The target is a Barstar (barnase inhibitor) domain-containing protein from Burkholderiaceae.

Target sequence: MVATCAVLRLSMGKLAERLADERRSGVYRVETIDALEEAAAIDRYPMARVRLGDADRANLQRLCVEALALSATPGWHGFATALADPAWSPAPGHVLLFDGFESLGHAEPEALVPLLDALRTAAARRRERGMRFFAVFLDPARRLALDPLYNWLRNPPAAVASLTEQGQGGGTS

Starting minibinder: GIRLEDPRTLAELREEALQRARRPGASLERLVAFFQAVMGDPDDPEDKNPEEEALLYEALAEYERRVAAAQ

Computed backbone of the complex, before any changes:
């Protein structure tokens, strides 16, 4: 059905195009999940969601393993290996969305480092194989040193600019 | 690919955008998120599409009319 893909280019979501590009596999941040949810609805992308609201240093890996329906892994090295295995993807989705880690990041920021390293390793291995891997963190406070998945509009219309200023009153000049 | 079953024309995109702008209780944030999913980064030359930009402004104007009418 190549013709329908060509027709979709005019109306297709550009975020979905980025997520389909295996060369962009990596670990990213977003300020809100809304655009990812819209992209998934528009282009019917599956997403796996990992909610870390109950996470601490002791349970973090287990929570991730359970949320991603992996077999138990021996440590973070095994976790990265499992995520890099071609047999695992694409079953749970092309996007792994992590949220709820603000409390952990505040109380035990170093606990997230092994998770991020494992995800970066998995992303690199999958990218080298021409396979998509997108791990995305909901991180509006920029607590993690991650590149944004995409940039905001540089000069938004006044109504859009008011969105980011609604807690302060609107108006841009 | 994973997007084969739902082709969308510019006219269909416009209809969906205006419906989202008019929906009671619809937030500006969700309308903007829809356009971010569609447009990507319009400052990126590969993503730039004047027709999609025109739709964004039209939908925002419709949203503003709806909010004003609700007050």
């Amino acid at each position: 059905m190549v013709a329908t893909c060509a027709v979709l280019r005019l109306s297709m979501g550009k975020l979905a195009e980025r997520l389909a590009d295996e060369r962009r596999s990596g670990v990213y941040r977003v300020e809100t999940i809304d655009a990812l949810e819209e992209a998934a609805a528009i282009d019917r992308y599956p997403m796996a969601r990992v909610r870390l609201g109950d996470a601490d240093r002791a349970n973090l890996q287990r929570l991730c393993v359970e949320a991603l329906a992996l077999s138990a892994t021996p440590g973070w090295h095994g976790f990265a290996t499992a995520l890099a295995d071609p047999a695992w993807s694409p079953a749970p989705g092309h996007v792994l969305l992590f949220d709820g880690f603000e409390s952990l990041g505040h109380a035990e920021p170093e606990a997230l480092v092994p998770l991020l390293d494992a995800l970066r390793t998995a992303a690199a291995r999958r990218r080298e194989r021409g396979m998509r891997f997108f791990a995305v963190f909901l991180d509006p406070a920029r607590r993690l040193a991650l590149d944004p998945l995409y940039n905001w509009l540089r000069n938004p219309p006044a109504a859009v600019a008011s969105l980011t200023e609604q807690g302060q009153g609107g108006g841009t000049s | 690919g994973i997007r084969l079953e739902d082709p969308r024309t510019l006219a269909e995109l416009r209809e969906e955008a205006l419906q989202r702008a008019r929906r009671p209780g619809a937030s500006l944030e969700r309308l903007v998120a829809f356009f971010q999913a569609v447009m990507g980064d319009p400052d990126d030359p590969e993503d730039k599409n004047p027709e999609e930009e025109a739709l964004l402004y039209e939908a925002l104007a419709e949203y503003e009319r709806r909010v004003a009418a609700a007050q």

All structures here, and all verdicts on whether a mutation helps, hurts or preserves binding, are computed rather than measured.

The first design carries M39F and L55I, which are predicted to render the binder stickier toward the target. In the binder's second helix, M39 only grazes target K14, while the larger F39 brushes L10 too. Position 55 makes no lasting contact either way. The gain may come from a shifted pose, in which binder E46 pairs with target R24. This design becomes the incumbent.

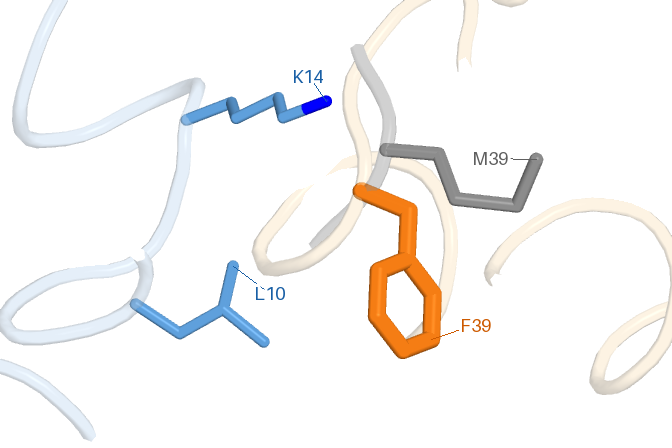
M39F beside target L10 and K14, with the old side chain gray, the new one orange and target residues blue. Here and below, any dashes link polar atoms that lie close in one sampled model; the text follows the consensus of the predictions, so the two can differ.

Together, L4Y, N49E and E52W push predicted binding downward. Y4 reaches target M12, D43 and Y45, and W52 settles against target W152 and P157. However, the salt bridge from binder E52 to target K14 disappears, as does N49's light touch on that lysine. Binder D41 and D47 also lose hydrogen bonds. The added aromatic packing apparently cannot repay the polar losses, and the incumbent stays.

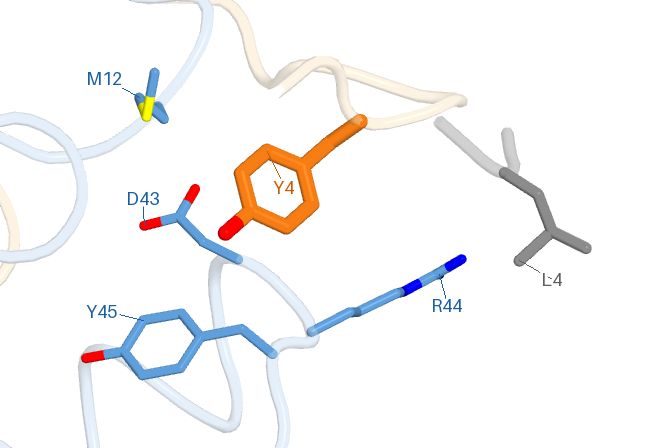
L4Y near target M12, D43, R44 and Y45, with the old binder laid onto the new pose.

Combining T9V, F35Y and E64Q boosts modelled binding. In the first helix, V9 rests against target V7, a hydrophobic partner that threonine only skimmed. Y35 just reaches target L153, while Q64 gives up the glutamate's contact with target L163. The pose moves, and binder Q36 gains a hydrogen bond to the backbone of target N151. No single mutation can claim the credit, and all three enter the incumbent.

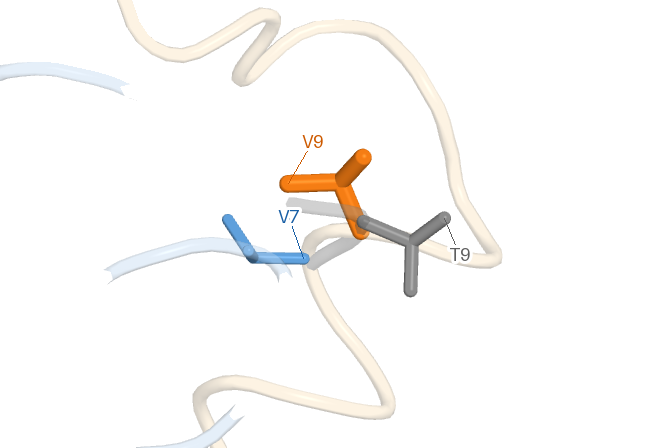
T9V beside target V7, with the old binder laid onto the new pose.

L28E with D41S leaves the binder no more or less sticky in the prediction. Position 28 has no stable partner before or after. The binder's loop residue D41 lies against target Y150 and hydrogen-bonds to the N151 backbone, whereas serine only skims that area. A new salt bridge from binder E46 to target R18 may compensate. The incumbent is kept.

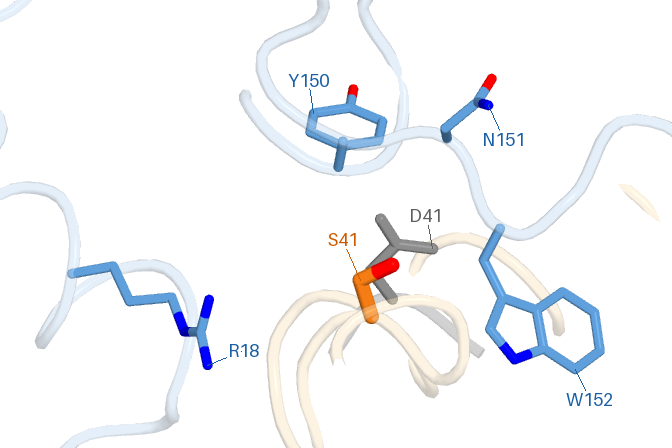
D41S with target R18, Y150, N151 and W152.

D44P and L56D push predicted binding sharply downward, and the variant cannot be placed reliably. In the incumbent, loop residue D44 pairs with target R18, and L56 in the third helix lightly touches target L153. Proline removes a charge and constrains the backbone, while aspartate puts a charge beside a leucine. Either could be responsible, and neither is kept.

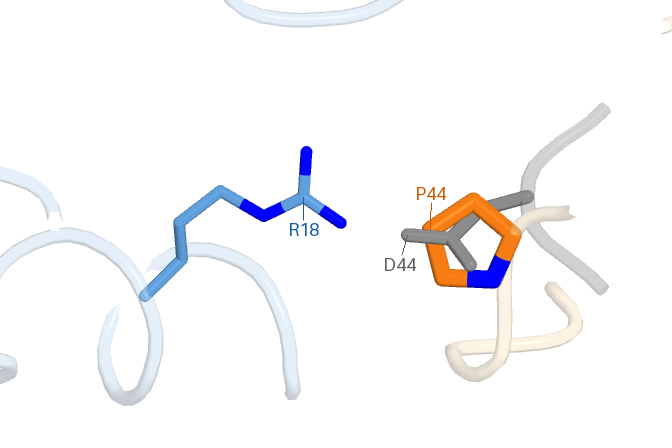
D44P near target R18, with the variant laid onto the incumbent's pose.

Pairing V32I with D41S does not appreciably alter computed binding. Like valine, I32 nestles against target W152 and L153, so this patch seems to accept a slightly larger branched side chain. This time S41 retains the hydrogen bond to the target N151 backbone, suggesting that the bond needs no negative charge. The incumbent stands.

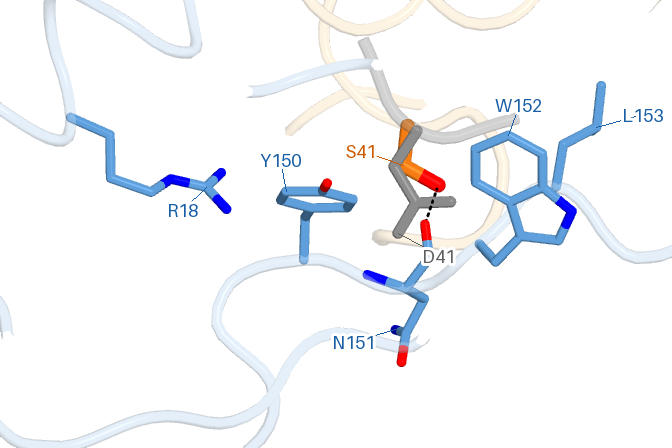
D41S with target R18 and Y150 through L153.

E16W and A33L are expected to make the binder far less sticky, and no trustworthy pose emerges. In the incumbent, E16 lies against target T4, C5 and L8, and A33 against target D34. Both replacements add bulk where the partners already meet, so crowding is a plausible cause. Both are dropped.

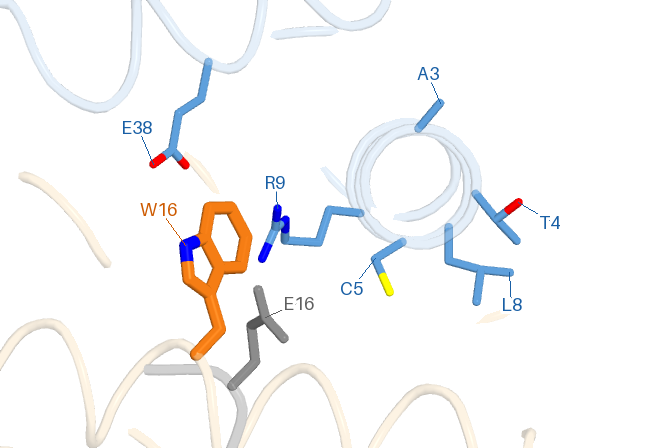
E16W near target A3, T4, C5, L8, R9 and E38.

F34R and V38K send predicted binding steeply downward, again leaving the pose uncertain. In the incumbent's second helix, F34 contacts target L8 and I42, while V38 touches L8 and forms a backbone hydrogen bond with target K14. Long, charged side chains probably suit this hydrophobic surface poorly, and the incumbent is unchanged.

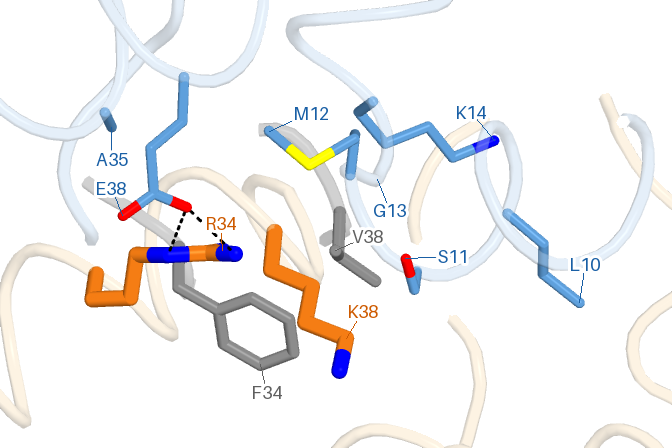
V38K and F34R near target L10 through K14, A35 and E38.

In this binder, L4P, A33G and D43E boost predicted binding. D43 touches only target N151, but the longer E43 also reaches L153 and hydrogen-bonds to the R154 backbone. P4 loses a faint contact with target K14, and G33 merely skims target D34, A35 and E38. The pose shifts, bringing binder L28 onto target W152 and binder F34 onto target E38. The glutamate's reach is an appealing explanation, though it is not tested alone. This is the new incumbent.

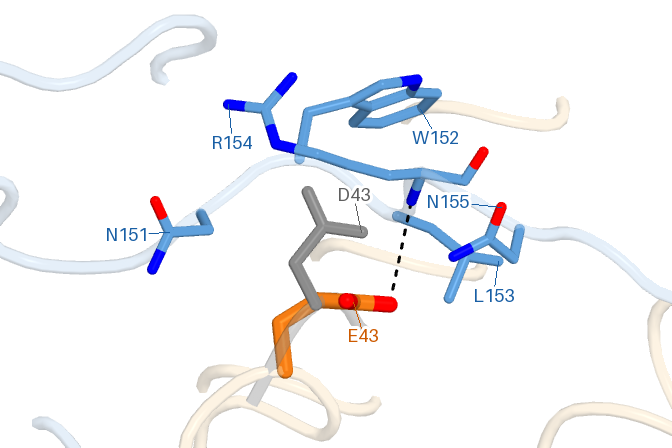
D43E beside the target loop from N151 to N155.

G33A, F34R and E43D render the binder much less sticky in the model. A33 regains its contact with target D34, and R34 forms a salt bridge with target E38. But D43 no longer holds the target loop, and in the shifted pose binder R20 loses its own bridge to E38. An attractive new charge pair evidently does not guarantee a better interface. The incumbent remains.

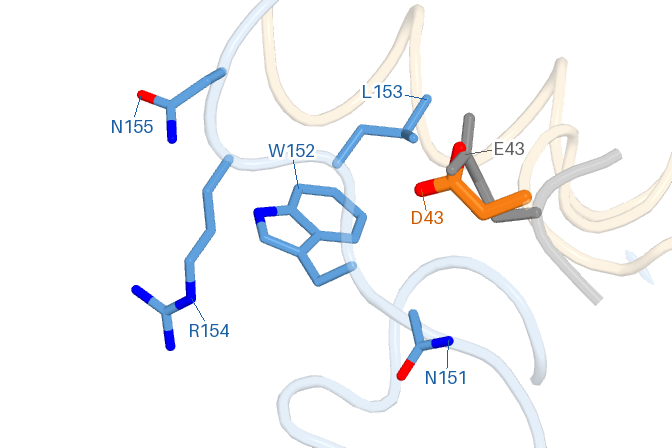
E43D beside the target loop from N151 to N155.

F34L with E43K drives computed binding far downward, with no dependable pose. Leucine stays hydrophobic but lacks the ring that rests against target E38. Lysine reverses the charge at position 43 and probably cannot replace the glutamate's hydrogen bond to the target R154 backbone. Their effects cannot be separated, and neither is retained.

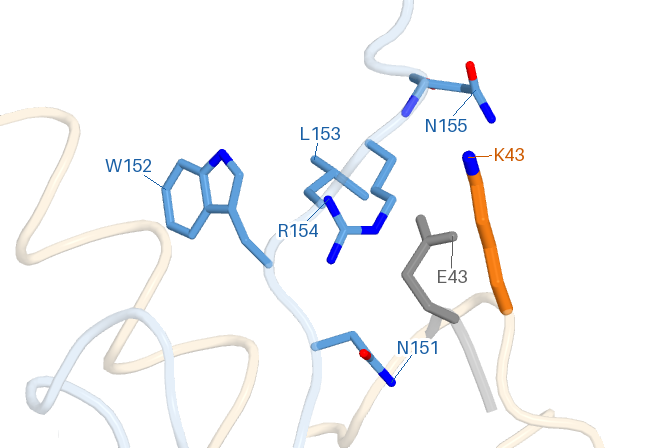
E43K near target N151 through N155, with the variant laid onto the incumbent's pose.

I2L, L13I and Q64E reduce predicted binding. As the pose moves, position 2 trades target R9 for S11 and a backbone hydrogen bond with M12, and position 13 trades target A6 for L8. E64 slips off target L163 and only grazes T164. Binder E43 also loses its bond to the target R154 backbone, which may outweigh the new contacts. The incumbent holds.

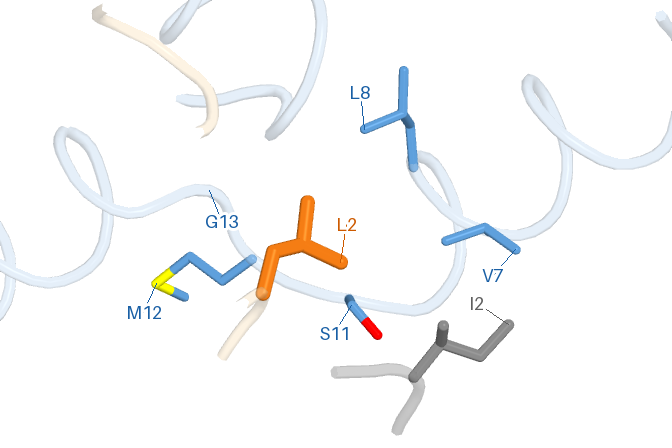
I2L near target V7, L8, S11, M12 and G13, with the old binder laid onto the new pose.

With F34K and P42R, the binder is predicted to be far less sticky, and its placement is unresolved. The incumbent's F34 leans on target E38, and its P42 on target L153. Lysine could in principle pair with E38, but losing the ring, or the proline's rigidity and nonpolar contact, may matter more. Both mutations are discarded.

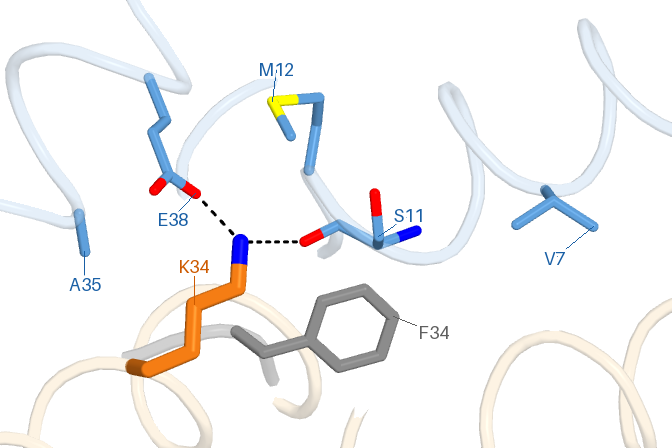
F34K near target V7, S11, M12, A35 and E38.

E15R, E16V and E29N push modelled binding a long way downward. Position 15 has no lasting contact either way. The shorter V16 keeps target T4 but loses V7, and N29 only brushes target W152, against which E29 rested. Binder R30 gains salt bridges in the shifted pose, so the contacts do not fully explain so large a drop. The incumbent is unchanged.

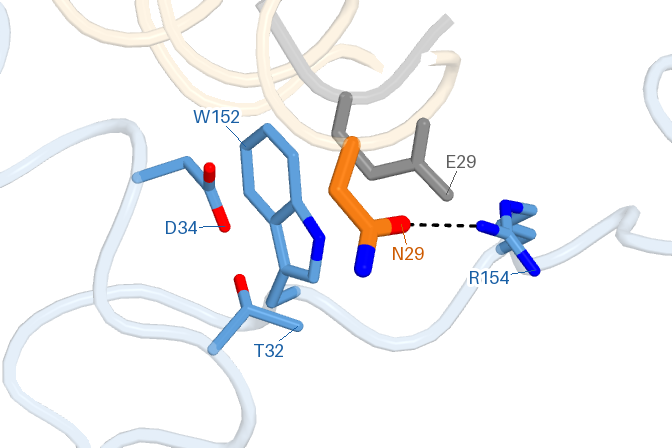
E29N near target T32, D34, W152 and R154.

L13V and D47N reduce expected binding. The smaller V13 retains only slight contact with target A6. Loop residue D47 forms salt bridges with target K14 and R18, whereas neutral N47 manages just a hydrogen bond to K14, and binder D44 loses R18 too. Weaker charge pairing is a likely contributor, and the incumbent stays.

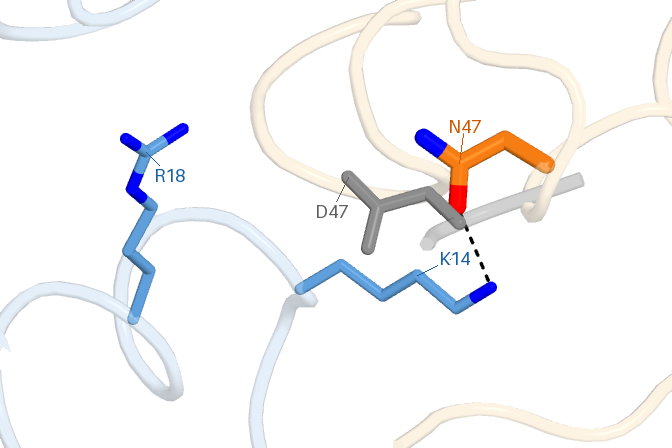
D47N beside target K14 and R18.

The best design overall is therefore the ninth, which carries L4P, T9V, A33G, F35Y, M39F, D43E, L55I and E64Q. It is predicted to bind far better than the start, with a confidently modelled interface.

Final sequence: GIRPEDPRVLAELREEALQRARRPGASLERLVGFYQAVFGDPEDPEDKNPEEEAILYEALAEYQRRVAAAQ

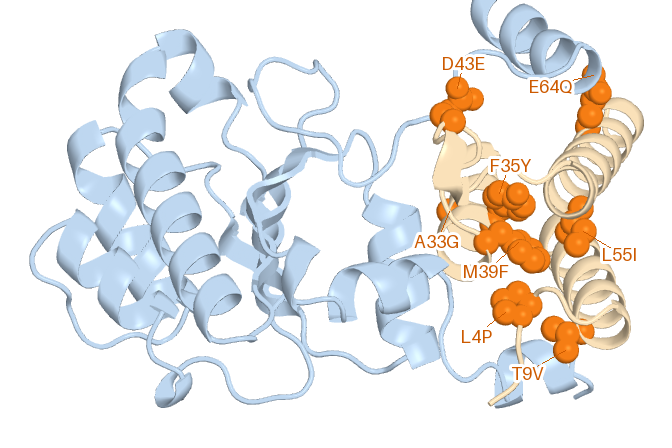
The final complex, with the target pale blue, the binder pale orange and side chains that differ from the start as orange spheres.

The predictions favor a binder whose second helix sits close to the target, with A37 and V38 bonding backbone to backbone around target K14 and L15. They favor a small residue at binder position 33 and phenylalanine at 34. Every replacement of F34 appears in a much poorer design, though always alongside other mutations. Nonpolar side chains at binder positions 32, 42, 56, 57 and 60 cover target W152, L153, P157 and V160, while L13 and E16 lie against the target's N-terminal stretch.

The binder's loop is best kept acidic. D44, E46 and D47 meet the basic patch of target K14, R18 and R24, and E43 reaches the target R154 backbone. Position 41 tolerates either aspartate or serine near target N151. The predictions argue against extra bulk at binder positions 16 and 33, new charges on hydrophobic contacts, and giving up established salt bridges for added packing.